The starting design was a nanobody of 116 residues, set against a bacterial phosphocarrier protein of the HPr family.

Target sequence: MPVSESVHQSHTRVVEIANEFGLHIRPASVFVKVASEYDSDLIVEKDGNEVAGKSIFGLMSLEAARGSKLHLTARGNDAVDMLERLVSLVECQFQEEA

Starting nanobody: EVQLQASGGGLVQAGGSLRLSCAASRSLSDLFFVGWYRQAPGKQRELVASIFSGDDTIYPDSVKGRFAISRDNAENTVYLQMNSLKPEDTAVYYCNTLDFDLREFWGQGTQVTVSS

Residues are numbered sequentially along each chain, not by an antibody scheme. The nanobody sat mostly on greasy side chains of the target's helices. In CDR1, Phe32 lay against the target's Ile56 and Phe33 against Ile25. In CDR2, Phe52 covered both isoleucines, Asp56 rested on Phe57, and Ile58 met Phe57 and Met60. Leu102 of CDR3 reached Ser29, Val30 and Lys33, while framework Gln44 leaned on Phe21 and hydrogen-bonded to Glu20.

Every structure here was computed, and every change in binding reflects how a structure prediction model rated that variant's interface, not a measurement.

The first round tried F33I in CDR1, and once it was made, the predicted interaction was undermined. The nanobody's Phe33 had packed against the target's Ile25, but with isoleucine the model found no reliable way to dock. A short, branched side chain may be a poor substitute for a flat ring here.

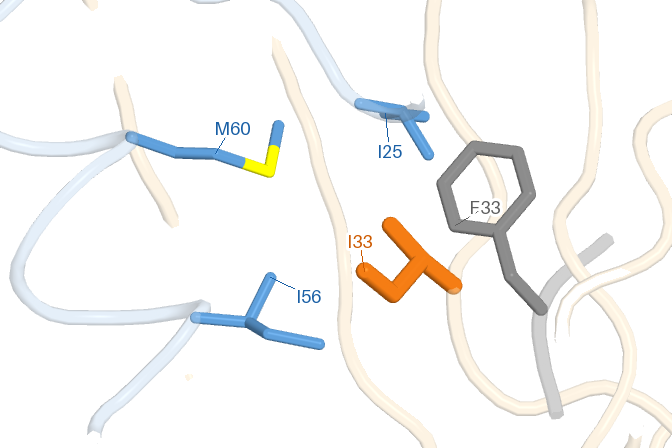
F33I beside the target's Ile25, Ile56 and Met60, with the old side chain gray, the new one orange and target residues blue. Each close-up shows one of several predicted models, with close polar atoms joined by dashes; the text follows the consensus of the predictions, so the two can differ.

Following F33L, the target was also expected to be bound less well than by the starting design. Leucine branches farther from the backbone than isoleucine, yet it too left the pose uncertain. Being hydrophobic was apparently not enough beside the target's Ile25.

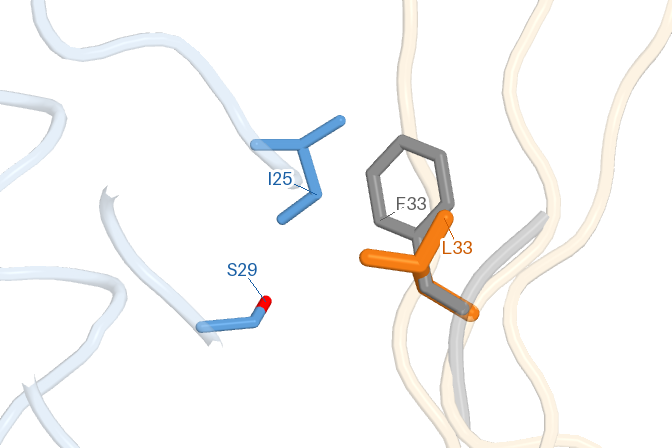
F33L, laid onto the earlier pose, near the target's Ile25 and Ser29.

Relative to the start, L98W in CDR3 made the nanobody a poorer predicted binder. Leu98 had only grazed the target's Ile25 and Ser29, and tryptophan gave no dependable complex. That light contact may have left too little room for a double ring.

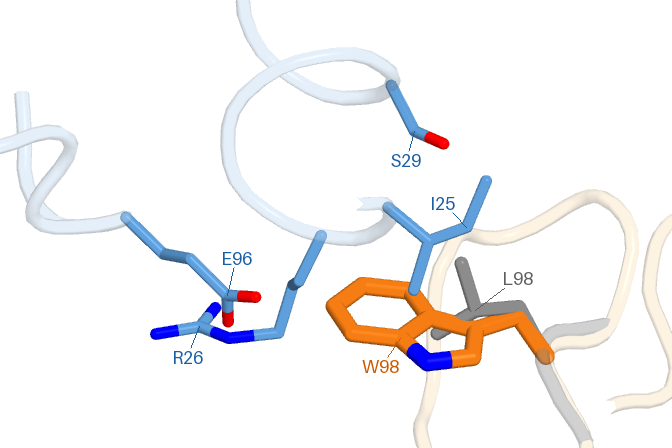
L98W, laid onto the earlier pose, with the target's Ile25, Arg26, Ser29 and Glu96.

With I58L in CDR2, the modelled interaction was strengthened, and this became the working design. Leucine kept the contacts with the target's Phe57 and Met60 and added Ser61. Elsewhere, the nanobody's Phe52 gained Phe57, Leu98 gained Arg26, Arg45 took over from Gln44 against Phe21, and Leu102 let go of Lys33. Moving the branch point probably let the whole interface settle differently.

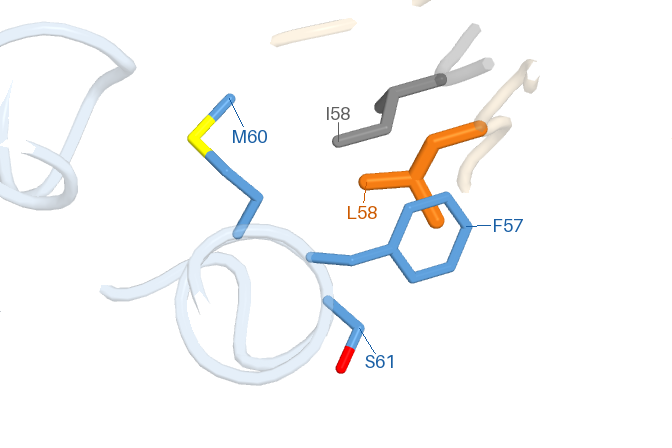
I58L against the target's Phe57, Met60 and Ser61.

After L58F at the same position, predicted binding fell below that of the working design. The ring touched the same target residues, Phe57, Met60 and Ser61, and the nanobody's Leu102 even gained a backbone hydrogen bond to Arg26. The contacts do not explain the decline.

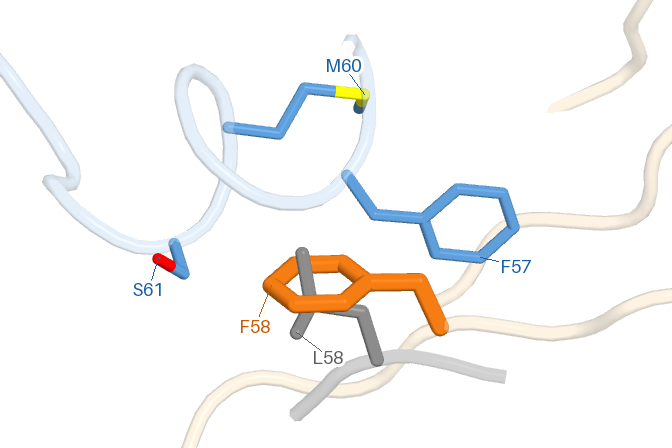
L58F with the target's Phe57, Met60 and Ser61.

The replacement L98D made for a far poorer binder in the prediction. Leu98 by now packed on the target's Ile25 and Arg26, and with aspartate no convincing pose emerged. An acid can pair with arginine, but losing nonpolar contact and burying a charge likely cost more than any pairing could return.

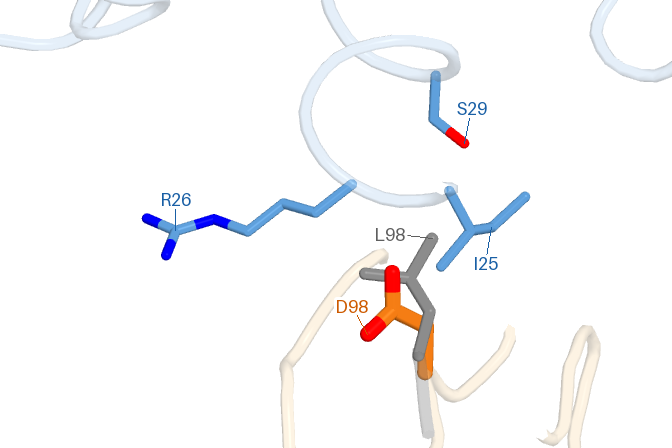
L98D near the target's Ile25, Arg26 and Ser29.

Once D56V was made in CDR2, the computed interaction grew stronger, and valine joined Leu58 in the working design. Both old and new side chains lay on the target's Phe57, but an aromatic ring is a more natural neighbor for an uncharged group than for a carboxylate. The gain came even though the nanobody's Phe32 lost contact with Ile56, and Leu58 with Met60.

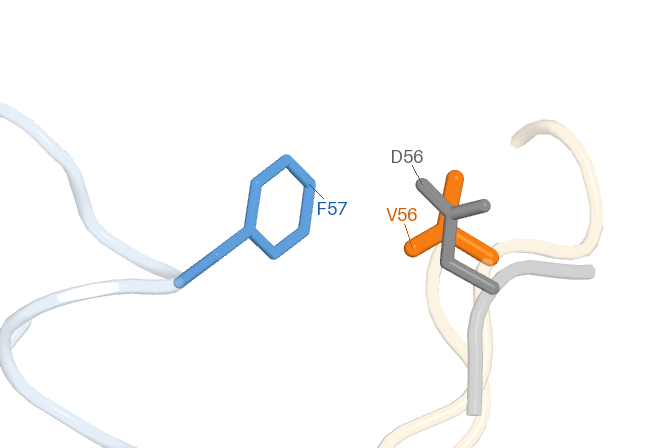
D56V beside the target's Phe57.

Following E104K in CDR3, the target was predicted to be bound far more weakly. Glu104 had hydrogen-bonded to the target's His24 and packed on Arg26, while sitting close to the like charge of Glu96. Lysine might have relieved that repulsion, but it produced no trustworthy pose, plausibly because it gave up the hydrogen bond and put a positive charge next to Arg26.

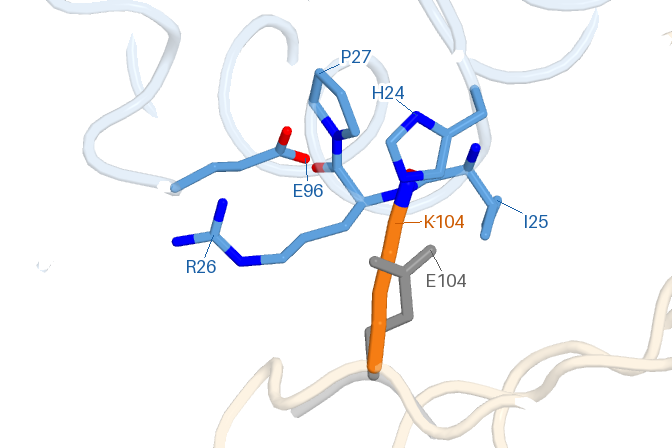
E104K, laid onto the earlier pose, among the target's His24, Arg26 and Glu96.

Compared with the working design, F33Y gave a better predicted binder, and it was carried forward. Tyrosine preserved the ring's packing on the target's Ile25 and Met60. Around it, framework Tyr37 gained a hydrogen bond to the backbone of Ile25, Leu47 reached Met60, and Glu104 no longer sat close to Glu96. No bond from the new hydroxyl showed up, so the benefit may have come from a small shift in seating.

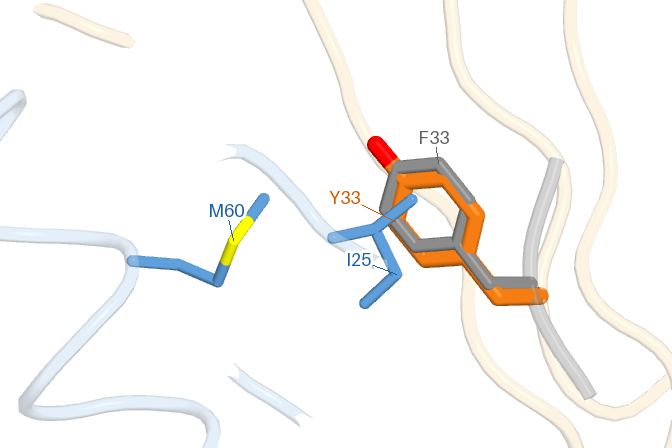
F33Y against the target's Ile25 and Met60.

With V56A, the modelled interaction was about preserved, so valine stayed. Alanine only brushed the target's Phe57, while the nanobody's Phe32 regained Ile56. This suggests that the earlier gain at position 56 owed more to removing aspartate than to valine's packing.

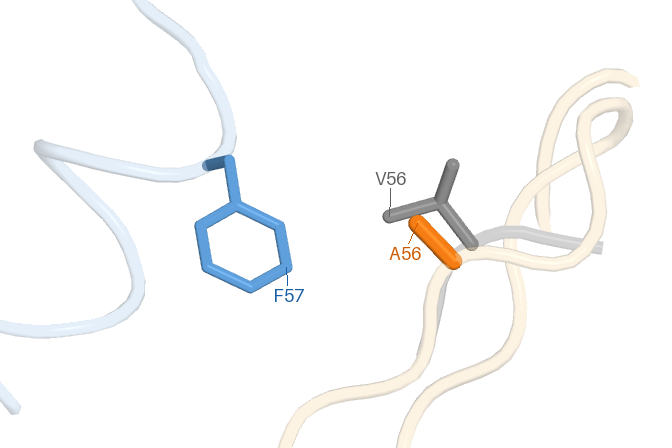
V56A next to the target's Phe57.

After S29L in the nanobody's CDR1, the target was expected to be bound about as well as before, and the replacement was not kept. Neither serine nor leucine made lasting contact, so the added hydrophobic surface had nothing to work on. The nanobody's Glu104 drifted back toward the target's Glu96 at no evident cost.

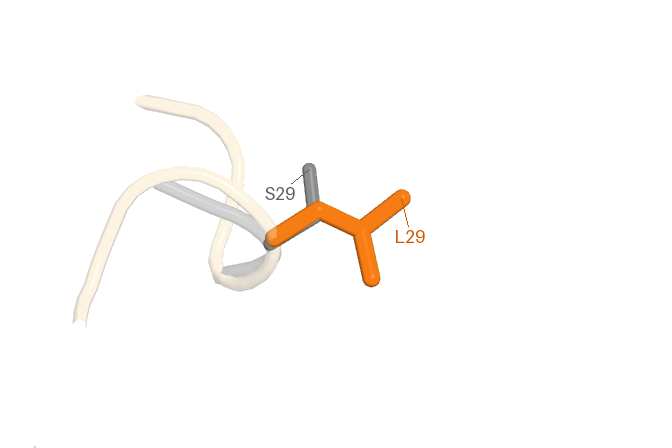
S29L on the nanobody, with no target residue close enough to draw.

Relative to the working design, L98F made a much poorer predicted binder. Leucine's packing on the target's Ile25 and Arg26 gave way to an unresolved pose. Phenylalanine is hydrophobic too, so size or shape was the likelier problem, as with tryptophan.

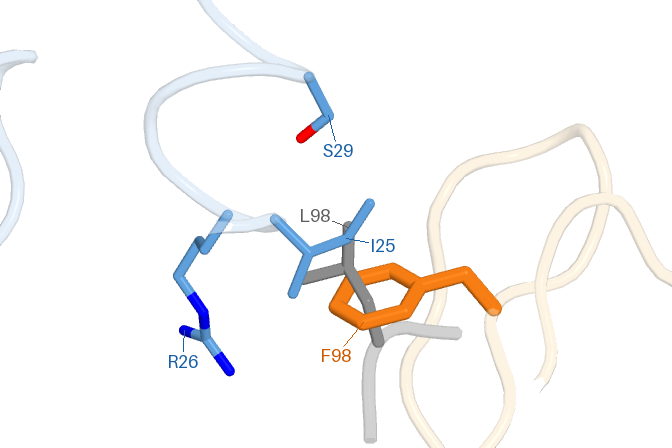
L98F near the target's Ile25, Arg26 and Ser29.

Once L102I was made in CDR3, the computed interaction held roughly steady, and leucine was retained. Isoleucine still met the target's Ser29 but traded Val30 for Lys33. The nanobody's Tyr37 lost its hydrogen bond to Ile25, Leu47 left Met60, and Leu58 left Phe57, a reminder that individual contacts can vanish with little predicted effect.

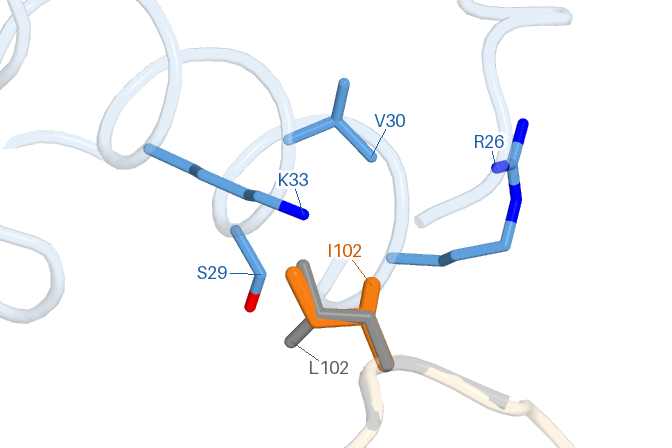
L102I along the target's Arg26, Ser29, Val30 and Lys33.

Following R103E, predicted binding matched the working design's, which stayed as it was. This CDR3 position had no consistent contact with the target in either form, which probably explains why even a charge reversal mattered so little.

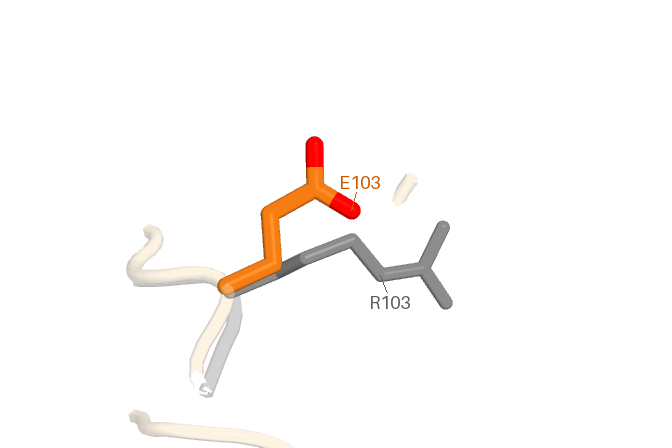
R103E on the nanobody, with no target residue near enough to show.

The replacement F52Y in CDR2 made a far weaker binder by the model's estimate. Phe52 had nestled among the target's Ile25, Ile56 and Phe57, and tyrosine could not be docked with confidence. The same added hydroxyl had helped at position 33, but here it presumably faced nonpolar side chains with no room or bonding partner to offer.

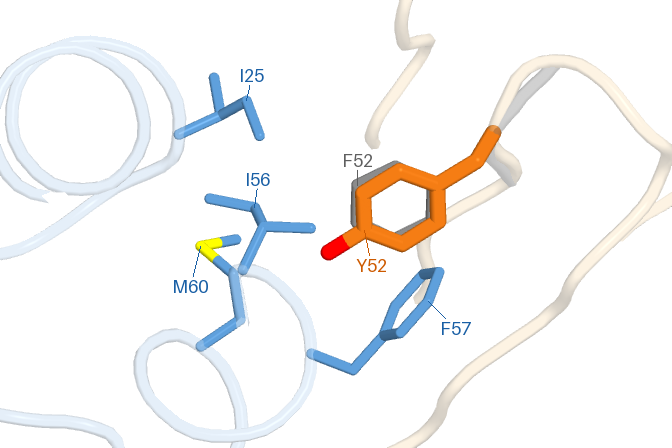
F52Y, laid onto the earlier pose, with the target's Ile25, Ile56, Phe57 and Met60.

With L98Y, the predicted interaction was badly undermined. Where leucine had fitted against the target's Ile25 and Arg26, tyrosine yielded no settled complex. Three aromatics and an acid had now fared worse here, pointing to a site that suits a medium-sized aliphatic side chain.

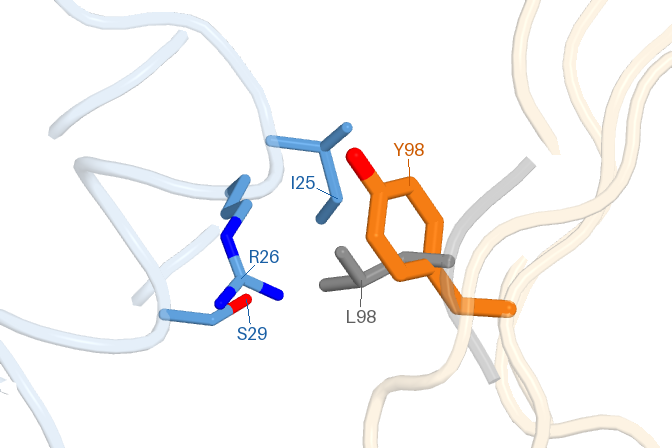
L98Y beside the target's Ile25, Arg26 and Ser29.

After E104D, the target was predicted to be bound far less well. Aspartate kept the charge and the contact with the target's Arg26 but lost the hydrogen bond to His24, probably because it is one carbon shorter. The nanobody's Tyr37 also lost its bond to Ile25, and new contacts from Phe32 to Ile56 and Leu58 to Ser61 did not compensate.

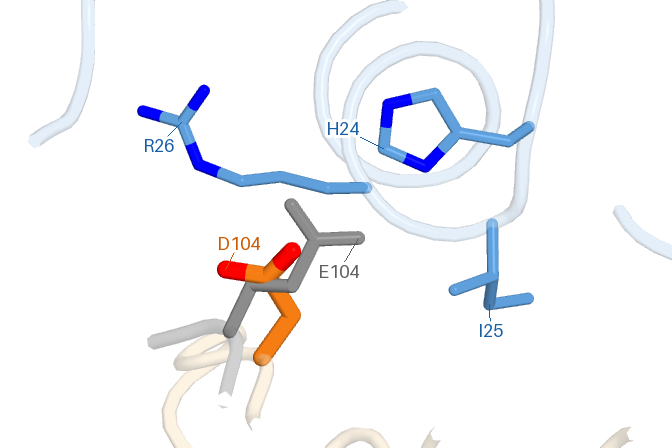
E104D with the target's His24, Ile25 and Arg26.

Against the working design, S50N in CDR2 gave a much poorer modelled binder. Ser50 had made only glancing contact with the target's Met60, and asparagine left no credible pose. A larger polar group may simply not fit beside that hydrophobic patch.

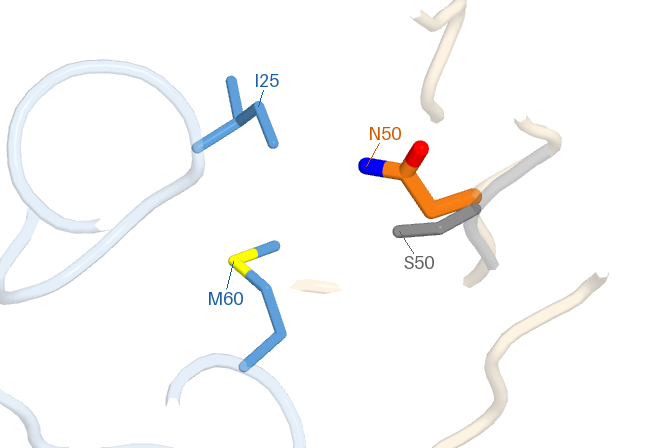
S50N, laid onto the earlier pose, near the target's Ile25 and Met60.

The best design overall carried I58L, D56V and F33Y. It was predicted to bind far better than the start, with a confidently modelled interface.

Final nanobody: EVQLQASGGGLVQAGGSLRLSCAASRSLSDLFYVGWYRQAPGKQRELVASIFSGDVTLYPDSVKGRFAISRDNAENTVYLQMNSLKPEDTAVYYCNTLDFDLREFWGQGTQVTVSS

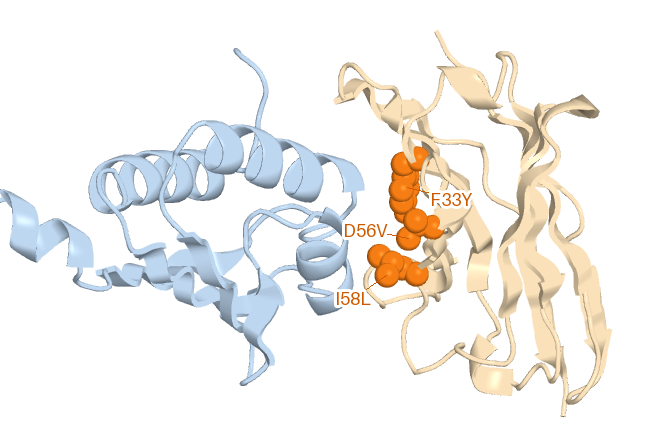
The final complex, with the target pale blue, the nanobody pale orange and the side chains that differ from the start as orange spheres.

For this target, the predictions favor closely fitted cover for the hydrophobic patch of Ile25, Ile56, Phe57 and Met60. On the nanobody, that means a ring at 33, with tyrosine ahead of phenylalanine, a plain phenylalanine at 52, leucine at 58, and a small uncharged valine or alanine at 56. Beside the target's His24, Ile25 and Arg26, they favor leucine at 98 and a glutamate at 104 long enough to reach the histidine. Position 102 accepts leucine or isoleucine.

The framework also contributes to the modelled interface, though it was never varied. The nanobody's Tyr37 and Gln44 hydrogen-bond to the target's backbone at Ile25 and Arg66, Leu47 rests on Met60, and Arg45 and Trp106 pack on Phe21.

The predictions argue against isoleucine or leucine at nanobody position 33, asparagine at 50, a hydroxyl on the ring at 52, aspartate at 56, phenylalanine at 58, aromatics or aspartate at 98, and shortening the acid or reversing its charge at 104. Replacements away from the interface, at 29 and 103, offered no predicted gain.